Client: Which surface of the target does this nanobody cover? The target is the NIF system FeS cluster assembly NifU N-terminal domain-containing protein from the Parcubacteria group.

Target sequence: MEDELYKEYILQTYRNPRNKYAIIDPDVIGKESNTLCGDEITIYAHVHNGVVTTMSFTGDGCAISQAASSLLTEYAKGKQLKEIQNMTHKDIEQLLGISLSMVRARCALLPIHALRHAKKVAHNNTYVGN

Starting nanobody: EVQLVESGGGLVQPGGSLRLSCAASDYLSSFALVGWYRQAPGKGREFVAAIDSSGSPNYADSVKGRFTISRDNSKNTVYLQMNSLRAEDTAVYYCAALESVDTYRSYWGQGTQVTVSS

Modelled complex:
Amino acid sequence: MEDELYKEYILQTYRNPRNKYAIIDPDVIGKESNTLCGDEITIYAHVHNGVVTTMSFTGDGCAISQAASSLLTEYAKGKQLKEIQNMTHKDIEQLLGISLSMVRARCALLPIHALRHAKKVAHNNTYVGN
Amino acid sequence: EVQLVESGGGLVQPGGSLRLSCAASDYLSSFALVGWYRQAPGKGREFVAAIDSSGSPNYADSVKGRFTISRDNSKNTVYLQMNSLRAEDTAVYYCAALESVDTYRSYWGQGTQVTVSS
Repeated sequence: MEDELYKEYILQTYRNPRNKYAIIDPDVIGKESNTLCGDEITIYAHVHNGVVTTMSFTGDGCAISQAASSLLTEYAKGKQLKEIQNMTHKDIEQLLGISLSMVRARCALLPIHALRHAKKVAHNNTYVGN
Repeated sequence: EVQLVESGGGLVQPGGSLRLSCAASDYLSSFALVGWYRQAPGKGREFVAAIDSSGSPNYADSVKGRFTISRDNSKNTVYLQMNSLRAEDTAVYYCAALESVDTYRSYWGQGTQVTVSS
């Protein structure tokens, strides 16, 4: 069954995620939670001229939210941040390779929602060499 | 404004240990993240470790199992215990923090030198 192959891909991504680490000095940071399940995802990015140079995530969540975060952060490198923020439910399904129920779609969209609510980070130099 | 003061750097033999400290001038609860980057001569800045407000640590692959990050809220201090040190750990170690009270703001310490000499 094709759904079983996709489940294994998602579980492998969940077990060995890419880009799961913190950035202490990001250019943007977004946080989103799923209050029903207690899932929480934080997305960090470095952005140069609107283009994502690095994107990472931290947090705990179900296999779908973790896999979506891992795949999204990998996909985003070299893309316009605005393009990633404008991704839809259909775009996330294509990224994951599965069709999603409404409940699972909420989990899969968590990193997108985090980015839509992202805040800019001010970079203060407490030690200034400039 | 927030100040971060590193200490504990020095010269150590391979296989040895050092503990770095980062004292913050504000409560640790004001920071979403506090942690460490390092920079070796002629190389880019590299993430080492971070600890969030809940005490959850995160490590670079190159230091997992050898370094431990911890926090002491009563002293407003974050520690990096570095064990099994290697020559490639030689670098200036910078404390960094991400404040998250009203807006997000990042801060850096001045750095402390760690030298692992065979």

Consultant: It covers the target's loop around Ile24 and Asp25, nearby strand residues, and the stretch from Lys119 to Asn124. Binder Leu33, Tyr37, Phe47, Ala50, Ala96 and Leu98 surround target Ile24, while the CDR3 backbone pairs with target Ala122 and Asn124. Numbering is sequential along each chain, with no antibody scheme. All structures and outcomes here are computed predictions, not measurements.

Client: Call the best design so far the template. How does predicted affinity change in a candidate with Val34 to Ile, Gly35 to Ile and Ser106 to Leu?

Consultant: It falls sharply. In the template, binder Val34 and Gly35 graze target Ile24, and Ser106 hydrogen-bonds to target His123. The candidate has no reliable placement. Added bulk or the missing hydroxyl could be responsible, but the substitutions cannot be separated.

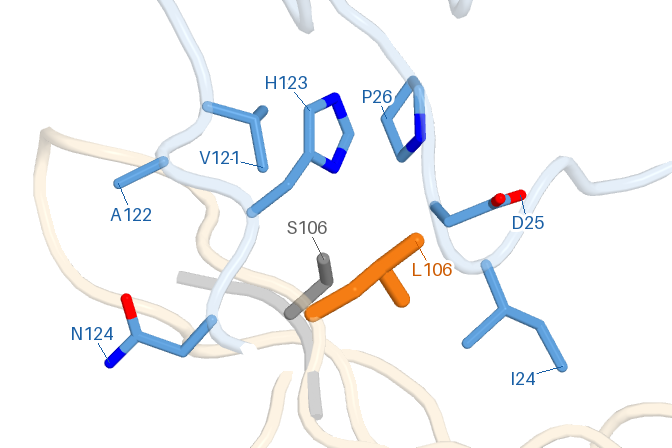
Ser106 to Leu overlaid on the template's pose, with the old side chain gray, the new one orange, and target residues including Asp25 and His123 blue. These views use one predicted model apiece and draw its polar contacts as dashes; only those that persist from model to model count as bonds in the text.

Client: Is complex formation favoured or disfavoured by Ala97 to Tyr?

Consultant: Disfavoured, in the prediction. Binder Ala97 only brushes target Ile24, and with tyrosine no convincing complex emerges. The base of CDR3 may lack room for a ring.

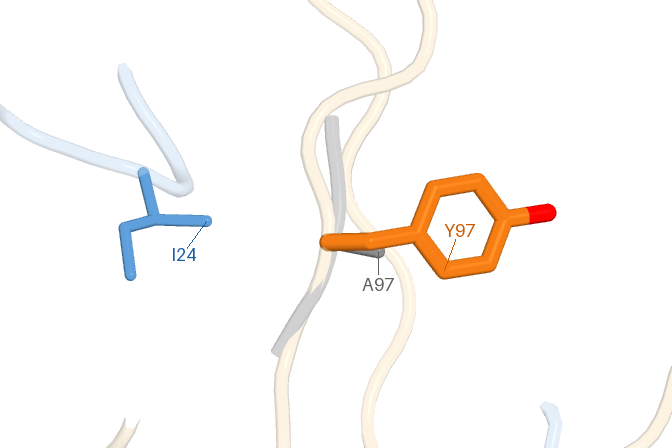
Ala97 to Tyr overlaid on the template's pose, with target Ile24.

Client: Should I prioritize Ser54 to Gly?

Consultant: No particular reason; predicted binding is about the same. Neither residue at this CDR2 position keeps contact with the target, and the template stays.

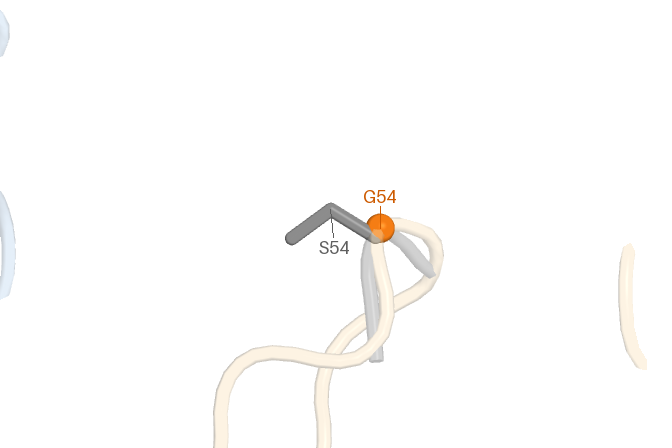
Ser54 to Gly, with no target residue close enough to draw.

Client: Do Val34 to Asp, Arg105 to Tyr and Tyr107 to His improve or worsen binding?

Consultant: They greatly worsen predicted binding. Binder Arg105 and Tyr107 lie against target Asn124, the arginine also hydrogen-bonding to it, whereas the candidate's placement is uncertain. Disturbing those contacts could hurt, as could a charge at the formerly hydrophobic position 34.

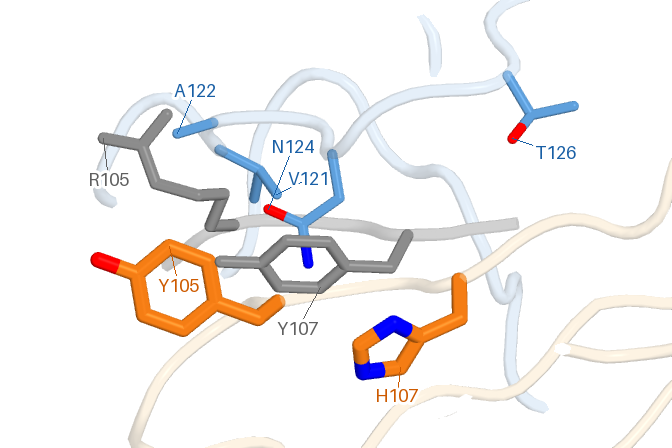
Arg105 to Tyr and Tyr107 to His, with target Ala122, Asn124 and Thr126.

Client: What is your verdict on Ala32 to Gln, Val101 to Thr and Ser106 to Thr: help, hindrance or neither?

Consultant: A large predicted help, and this becomes the template. In CDR1, Gln32 hydrogen-bonds to target Lys31, where alanine has no lasting contact. Binder Thr106 gives up serine's bonds to target His123 and Asn124, but rests against target Ile24 and bonds to its backbone, a plausible use of threonine's methyl and hydroxyl. Binder position 101 remains unengaged. No substitution can take sole credit.

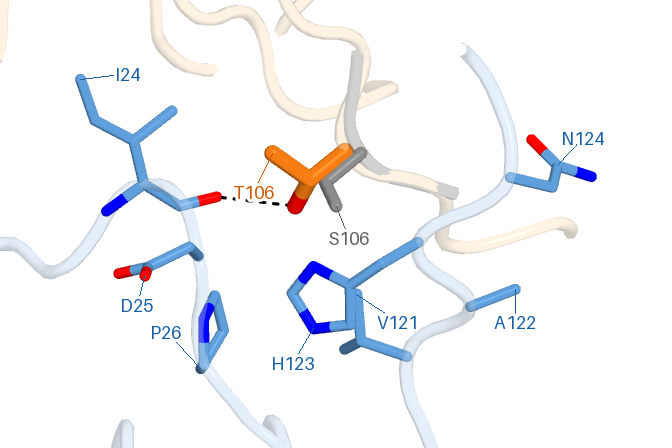
Ser106 to Thr, with target Ile24, Asp25, Ala122 and His123.

Client: Imagine the template differing only by Val34 to Met, Pro57 to Thr and Glu99 to Asp. How would affinity compare?

Consultant: Predicted affinity is higher, so all three carry forward. Binder Met34 grazes target Ile24 as valine does, and positions 57 and 99 make no lasting contact either way. Target Lys31 exchanges a hydrogen bond with binder Gln32 for one with Ser100. These contacts do not really explain the gain.

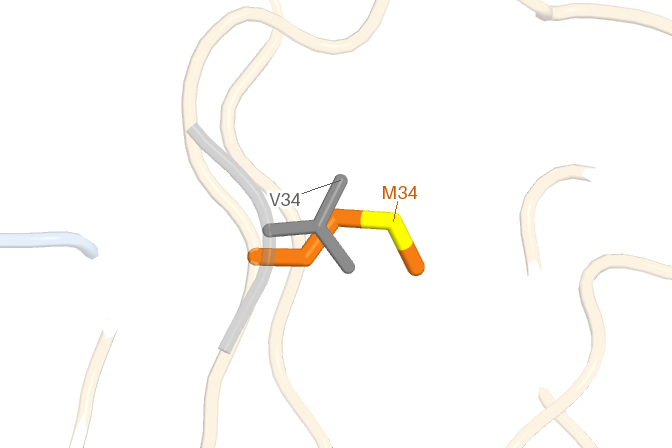
Val34 to Met, with no target residue near enough to show.

Client: Describe the change in predicted affinity from Leu98 to Pro, Tyr104 to Val and Arg105 to Lys.

Consultant: It drops steeply. In the template, binder Leu98 meets target Ile24 and Pro26, Tyr104 covers target Ile29 and Lys119, and Arg105 bonds to target Asn124. The candidate finds no dependable fit. Proline may distort CDR3, and valine lacks tyrosine's reach.

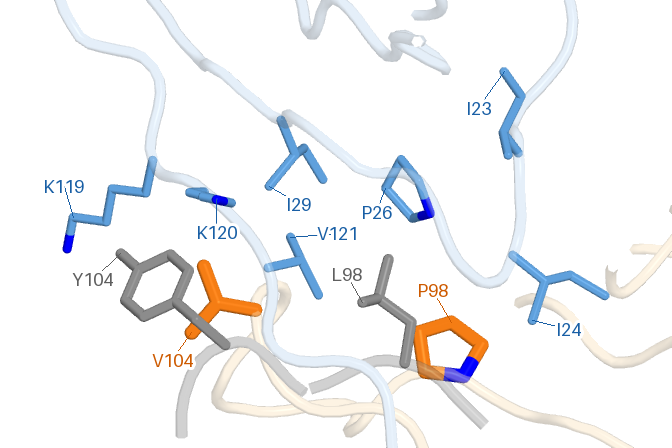
Tyr104 to Val and Leu98 to Pro, with target Ile24, Pro26, Ile29 and Lys119.

Client: Does Asp102 to Ser favour or disfavour the complex?

Consultant: Neither; predicted formation is essentially unaffected. Neither side chain holds on to the target. Binder Trp108 gains contact with target Tyr127 without evident benefit, so the template keeps Asp102.

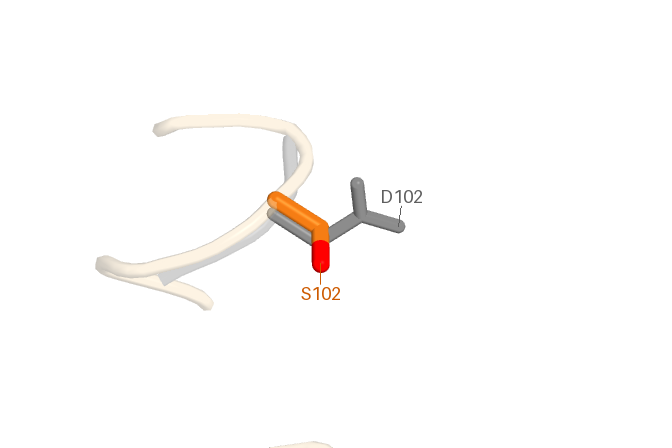
Asp102 to Ser, with no target residue within drawing range.

Client: Should I prioritize a candidate with Gly35 to Lys, Ala96 to Gly and Arg105 to Glu?

Consultant: No, deprioritize it; predicted binding falls heavily. Binder Gly35 and Ala96 sit by target Ile24, and Arg105 lies against target Ala122. No trustworthy arrangement replaces this one. Lysine beside a hydrophobic contact, the lost methyl and the charge reversal are all possible causes.

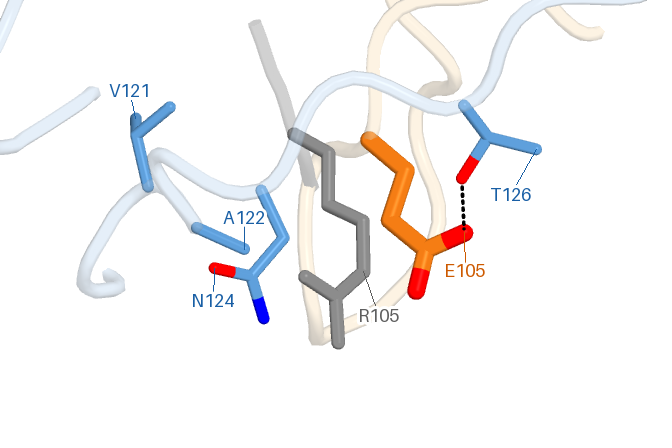
Arg105 to Glu, with target Val121, Ala122 and Asn124.

Client: Can you tell me whether Thr106 to Val improves or worsens binding?

Consultant: It worsens predicted binding a great deal. Valine has nearly threonine's shape and even adds contacts with target Val121, His123 and Asn124, but loses the hydrogen bond to the backbone of target Ile24. As this is the only substitution, I infer that the hydroxyl matters more than extra packing.

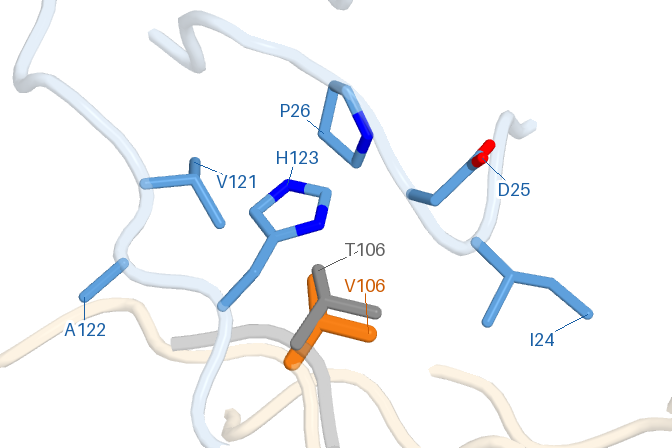
Thr106 to Val, with target Ile24, Asp25, Val121 and His123.

Client: Are Leu98 to Tyr, Arg105 to Ala and Thr106 to Asn a help, a hindrance or neither?

Consultant: A major predicted hindrance. Binder Leu98 and Thr106 both contact target Ile24 in the template, with Arg105 against target Ala122. The candidate cannot be placed reliably, so crowding around that isoleucine is only a guess.

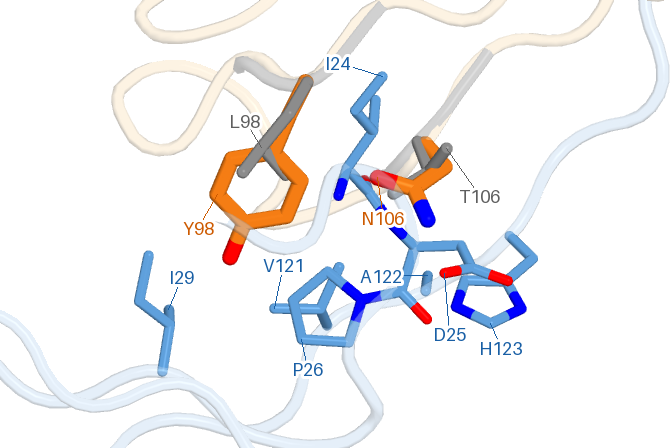
Thr106 to Asn and Leu98 to Tyr overlaid on the template's pose, with target Ile24, Asp25 and Pro26.

Client: Suppose the only difference is Leu33 to Ala. How would affinity compare?

Consultant: Modelled affinity is higher, making this the template. Binder Leu33 presses against target Ala22 and Ile24, which alanine merely skims, and binder Ala96 also loses its packing on that isoleucine. However, neighbouring Gln32 now hydrogen-bonds to target Lys31 and Tyr44 and lies against the tyrosine. The smaller residue may let CDR1 settle more favourably.

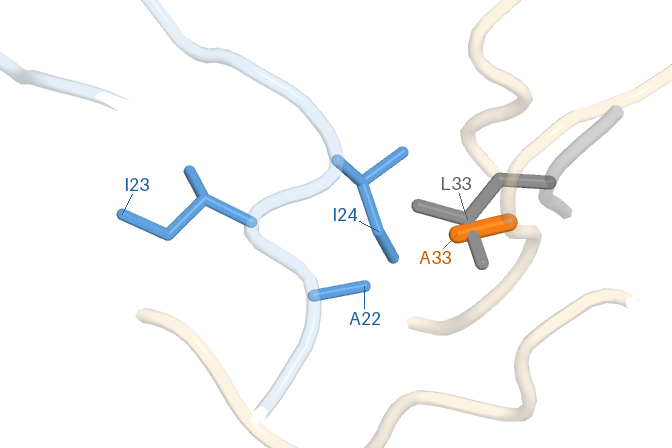
Leu33 to Ala, with target Ala22, Ile23 and Ile24.

Client: What happens to predicted affinity with Ser100 to Gly, Tyr104 to Asn and Tyr107 to Leu?

Consultant: It falls. Binder positions 100 and 104 keep their backbone hydrogen bonds, but both lose target Ile29. Also gone are Ser100's side-chain bond to target Lys31, Tyr104's contact with target Lys119 and Tyr107's with target Asn124. Backbone bonding alone seems not to compensate.

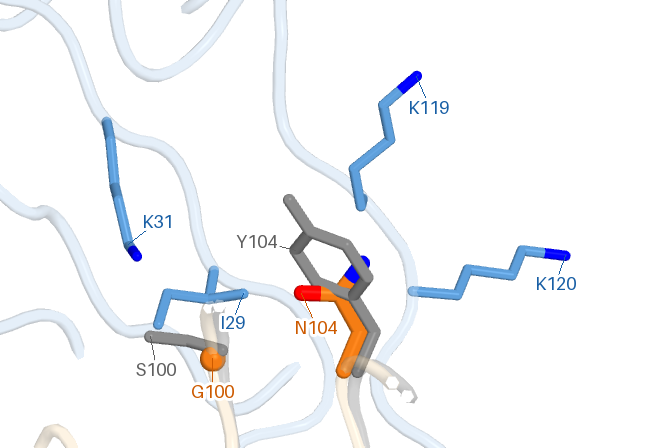
Tyr104 to Asn and Ser100 to Gly, with target Ile29, Lys31 and Lys119.

Client: Is the complex favoured or disfavoured by Leu98 to Arg, Thr101 to Pro and Tyr107 to Trp?

Consultant: Strongly disfavoured, as modelled. The binder shifts. Its Arg98 keeps target Ile24 but loses leucine's contacts with target Pro26 and Tyr44, while Pro101 and Trp107 engage nothing steadily. Binder Tyr37 also loses a hydrogen bond to target Asp25. A charge on this hydrophobic patch is one plausible cause.

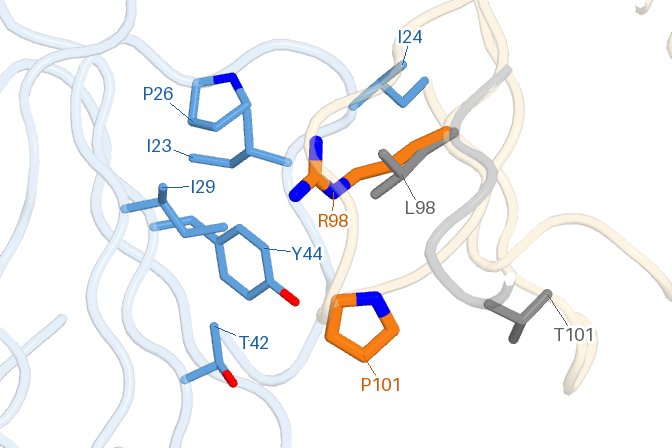
Leu98 to Arg and Thr101 to Pro, with the template overlaid on the new pose beside target Ile24, Pro26 and Tyr44.

Client: When choosing binders to make, should I prioritize Tyr104 to Phe, Arg105 to Ala and Tyr107 to Asn?

Consultant: No; expected binding is far weaker. The pose moves, and binder position 104 leaves target Ile29 and Lys119 for Ile24, Asp25 and His123. Binder Ala105 and Asn107 scarcely reach the target's tail. A new salt bridge from binder Asp102 to target Lys31 apparently cannot offset what looks like CDR3 slipping out of register.

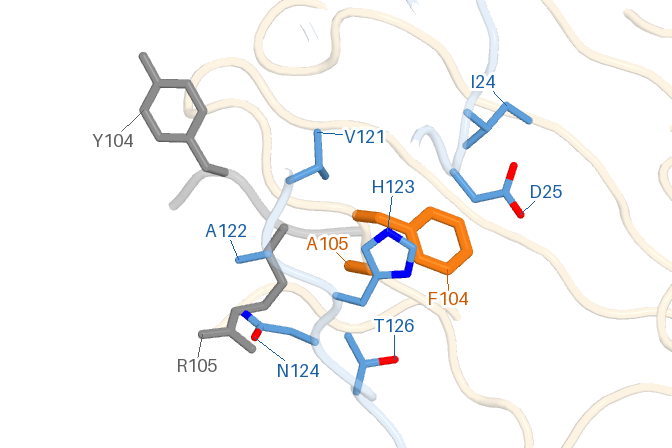
Tyr104 to Phe and Arg105 to Ala, with the template overlaid on the new pose beside target Ile24, Asp25 and His123.

Client: Does Ala50 to Ile improve or worsen binding?

Consultant: It makes predicted binding much worse. In CDR2, alanine touches target Ile24, and isoleucine adds target Ala22 and Ile23. Yet binder Tyr37 loses its bond to the backbone of target Asp25, and Trp108 its bonds to target His123 and Thr126. The extra bulk may push the framework out of position.

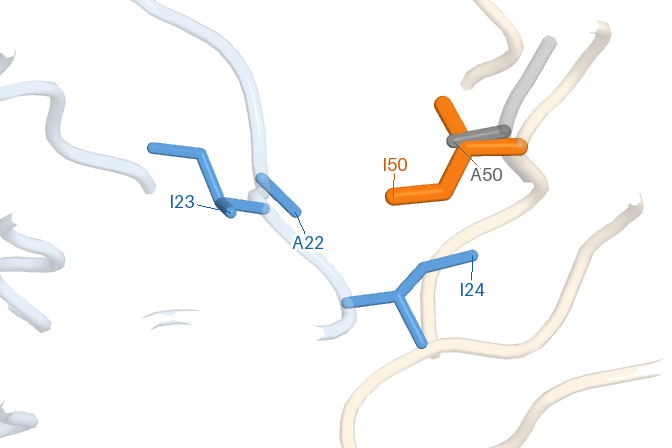
Ala50 to Ile, with target Ala22, Ile23 and Ile24.

Client: Could you give me your verdict on Ser100 to Ala?

Consultant: Neither help nor hindrance in the prediction, so the template stays. Alanine still contacts target Ile29 and bonds through its backbone to target Lys31. Serine's side-chain bond to that lysine disappears, along with binder Arg105's contacts with target His123 and Tyr107's with target Asn124, suggesting these are dispensable here.

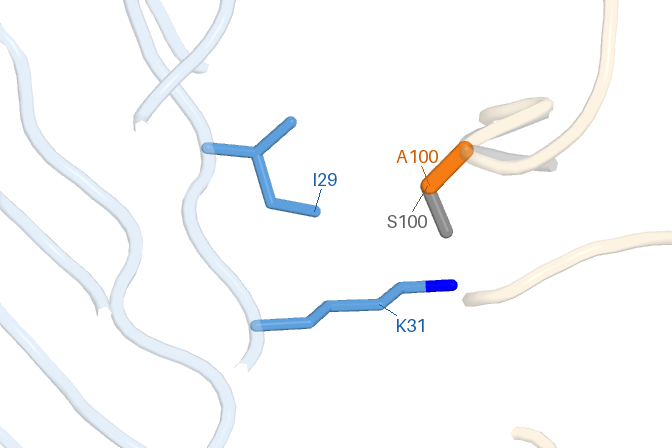
Ser100 to Ala, with target Ile29 and Lys31.

Client: Imagine the template with Gly35 to Leu, Tyr104 to Phe and Arg105 to Ile. How would affinity compare?

Consultant: Computed affinity is far lower. In the template, binder Gly35 skims target Ile24, Tyr104 covers target Ile29 and Lys119, and Arg105 runs along target Ala122 to Asn124. The candidate has no credible placement. Crowding at position 35 or disrupted CDR3 pairing could explain it.

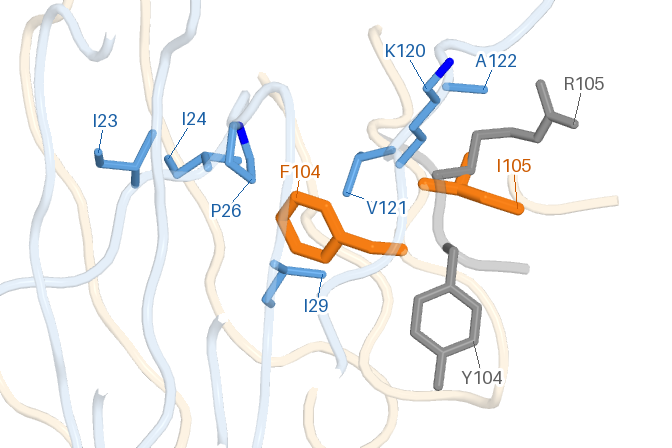
Tyr104 to Phe and Arg105 to Ile overlaid on the template's pose, with target Ile24, Ile29 and Ala122.

Client: Which design comes out best overall?

Consultant: The template carrying Ala32 to Gln, Leu33 to Ala, Val34 to Met, Pro57 to Thr, Glu99 to Asp, Val101 to Thr and Ser106 to Thr. It is predicted to bind far better than the start, with a confidently modelled interface.

Its sequence: EVQLVESGGGLVQPGGSLRLSCAASDYLSSFQAMGWYRQAPGKGREFVAAIDSSGSTNYADSVKGRFTISRDNSKNTVYLQMNSLRAEDTAVYYCAALDSTDTYRTYWGQGTQVTVSS

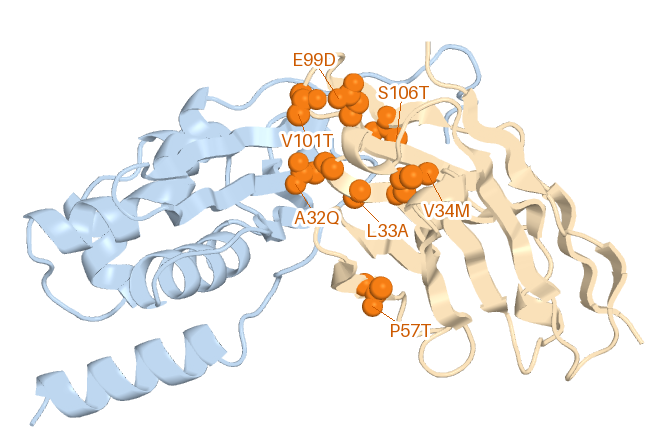
The whole final complex, with the target pale blue, the binder pale orange, and side chains that differ from the start as orange spheres.

Client: So what does this target want from a binder?

Consultant: The predictions favour a close but uncrowded fit around target Ile24, supported by hydrogen bonds. Single substitutions give the clearest evidence: on the binder, threonine over valine at 106, probably for its hydroxyl, and small alanines at 33, 50 and 97.

The favoured model also places binder Gln32 against target Lys31 and Tyr44, Tyr37 against target Asp25, and hydrophobic Leu98 on target Ile24, Pro26 and Tyr44. Binder Tyr104 through Trp108 run along the target's tail with backbone hydrogen bonds, and framework Arg45 reaches its end. Keep Gly35, Leu98, Tyr104, Arg105 and Tyr107, though their replacements fare poorly in combinations that leave individual blame uncertain. Binder positions 54, 100 and 102 tolerate the small residues tried.

The predictions argue against adding bulk or charge around target Ile24, and against trading the hydrogen bonds to that loop for more hydrophobic contact.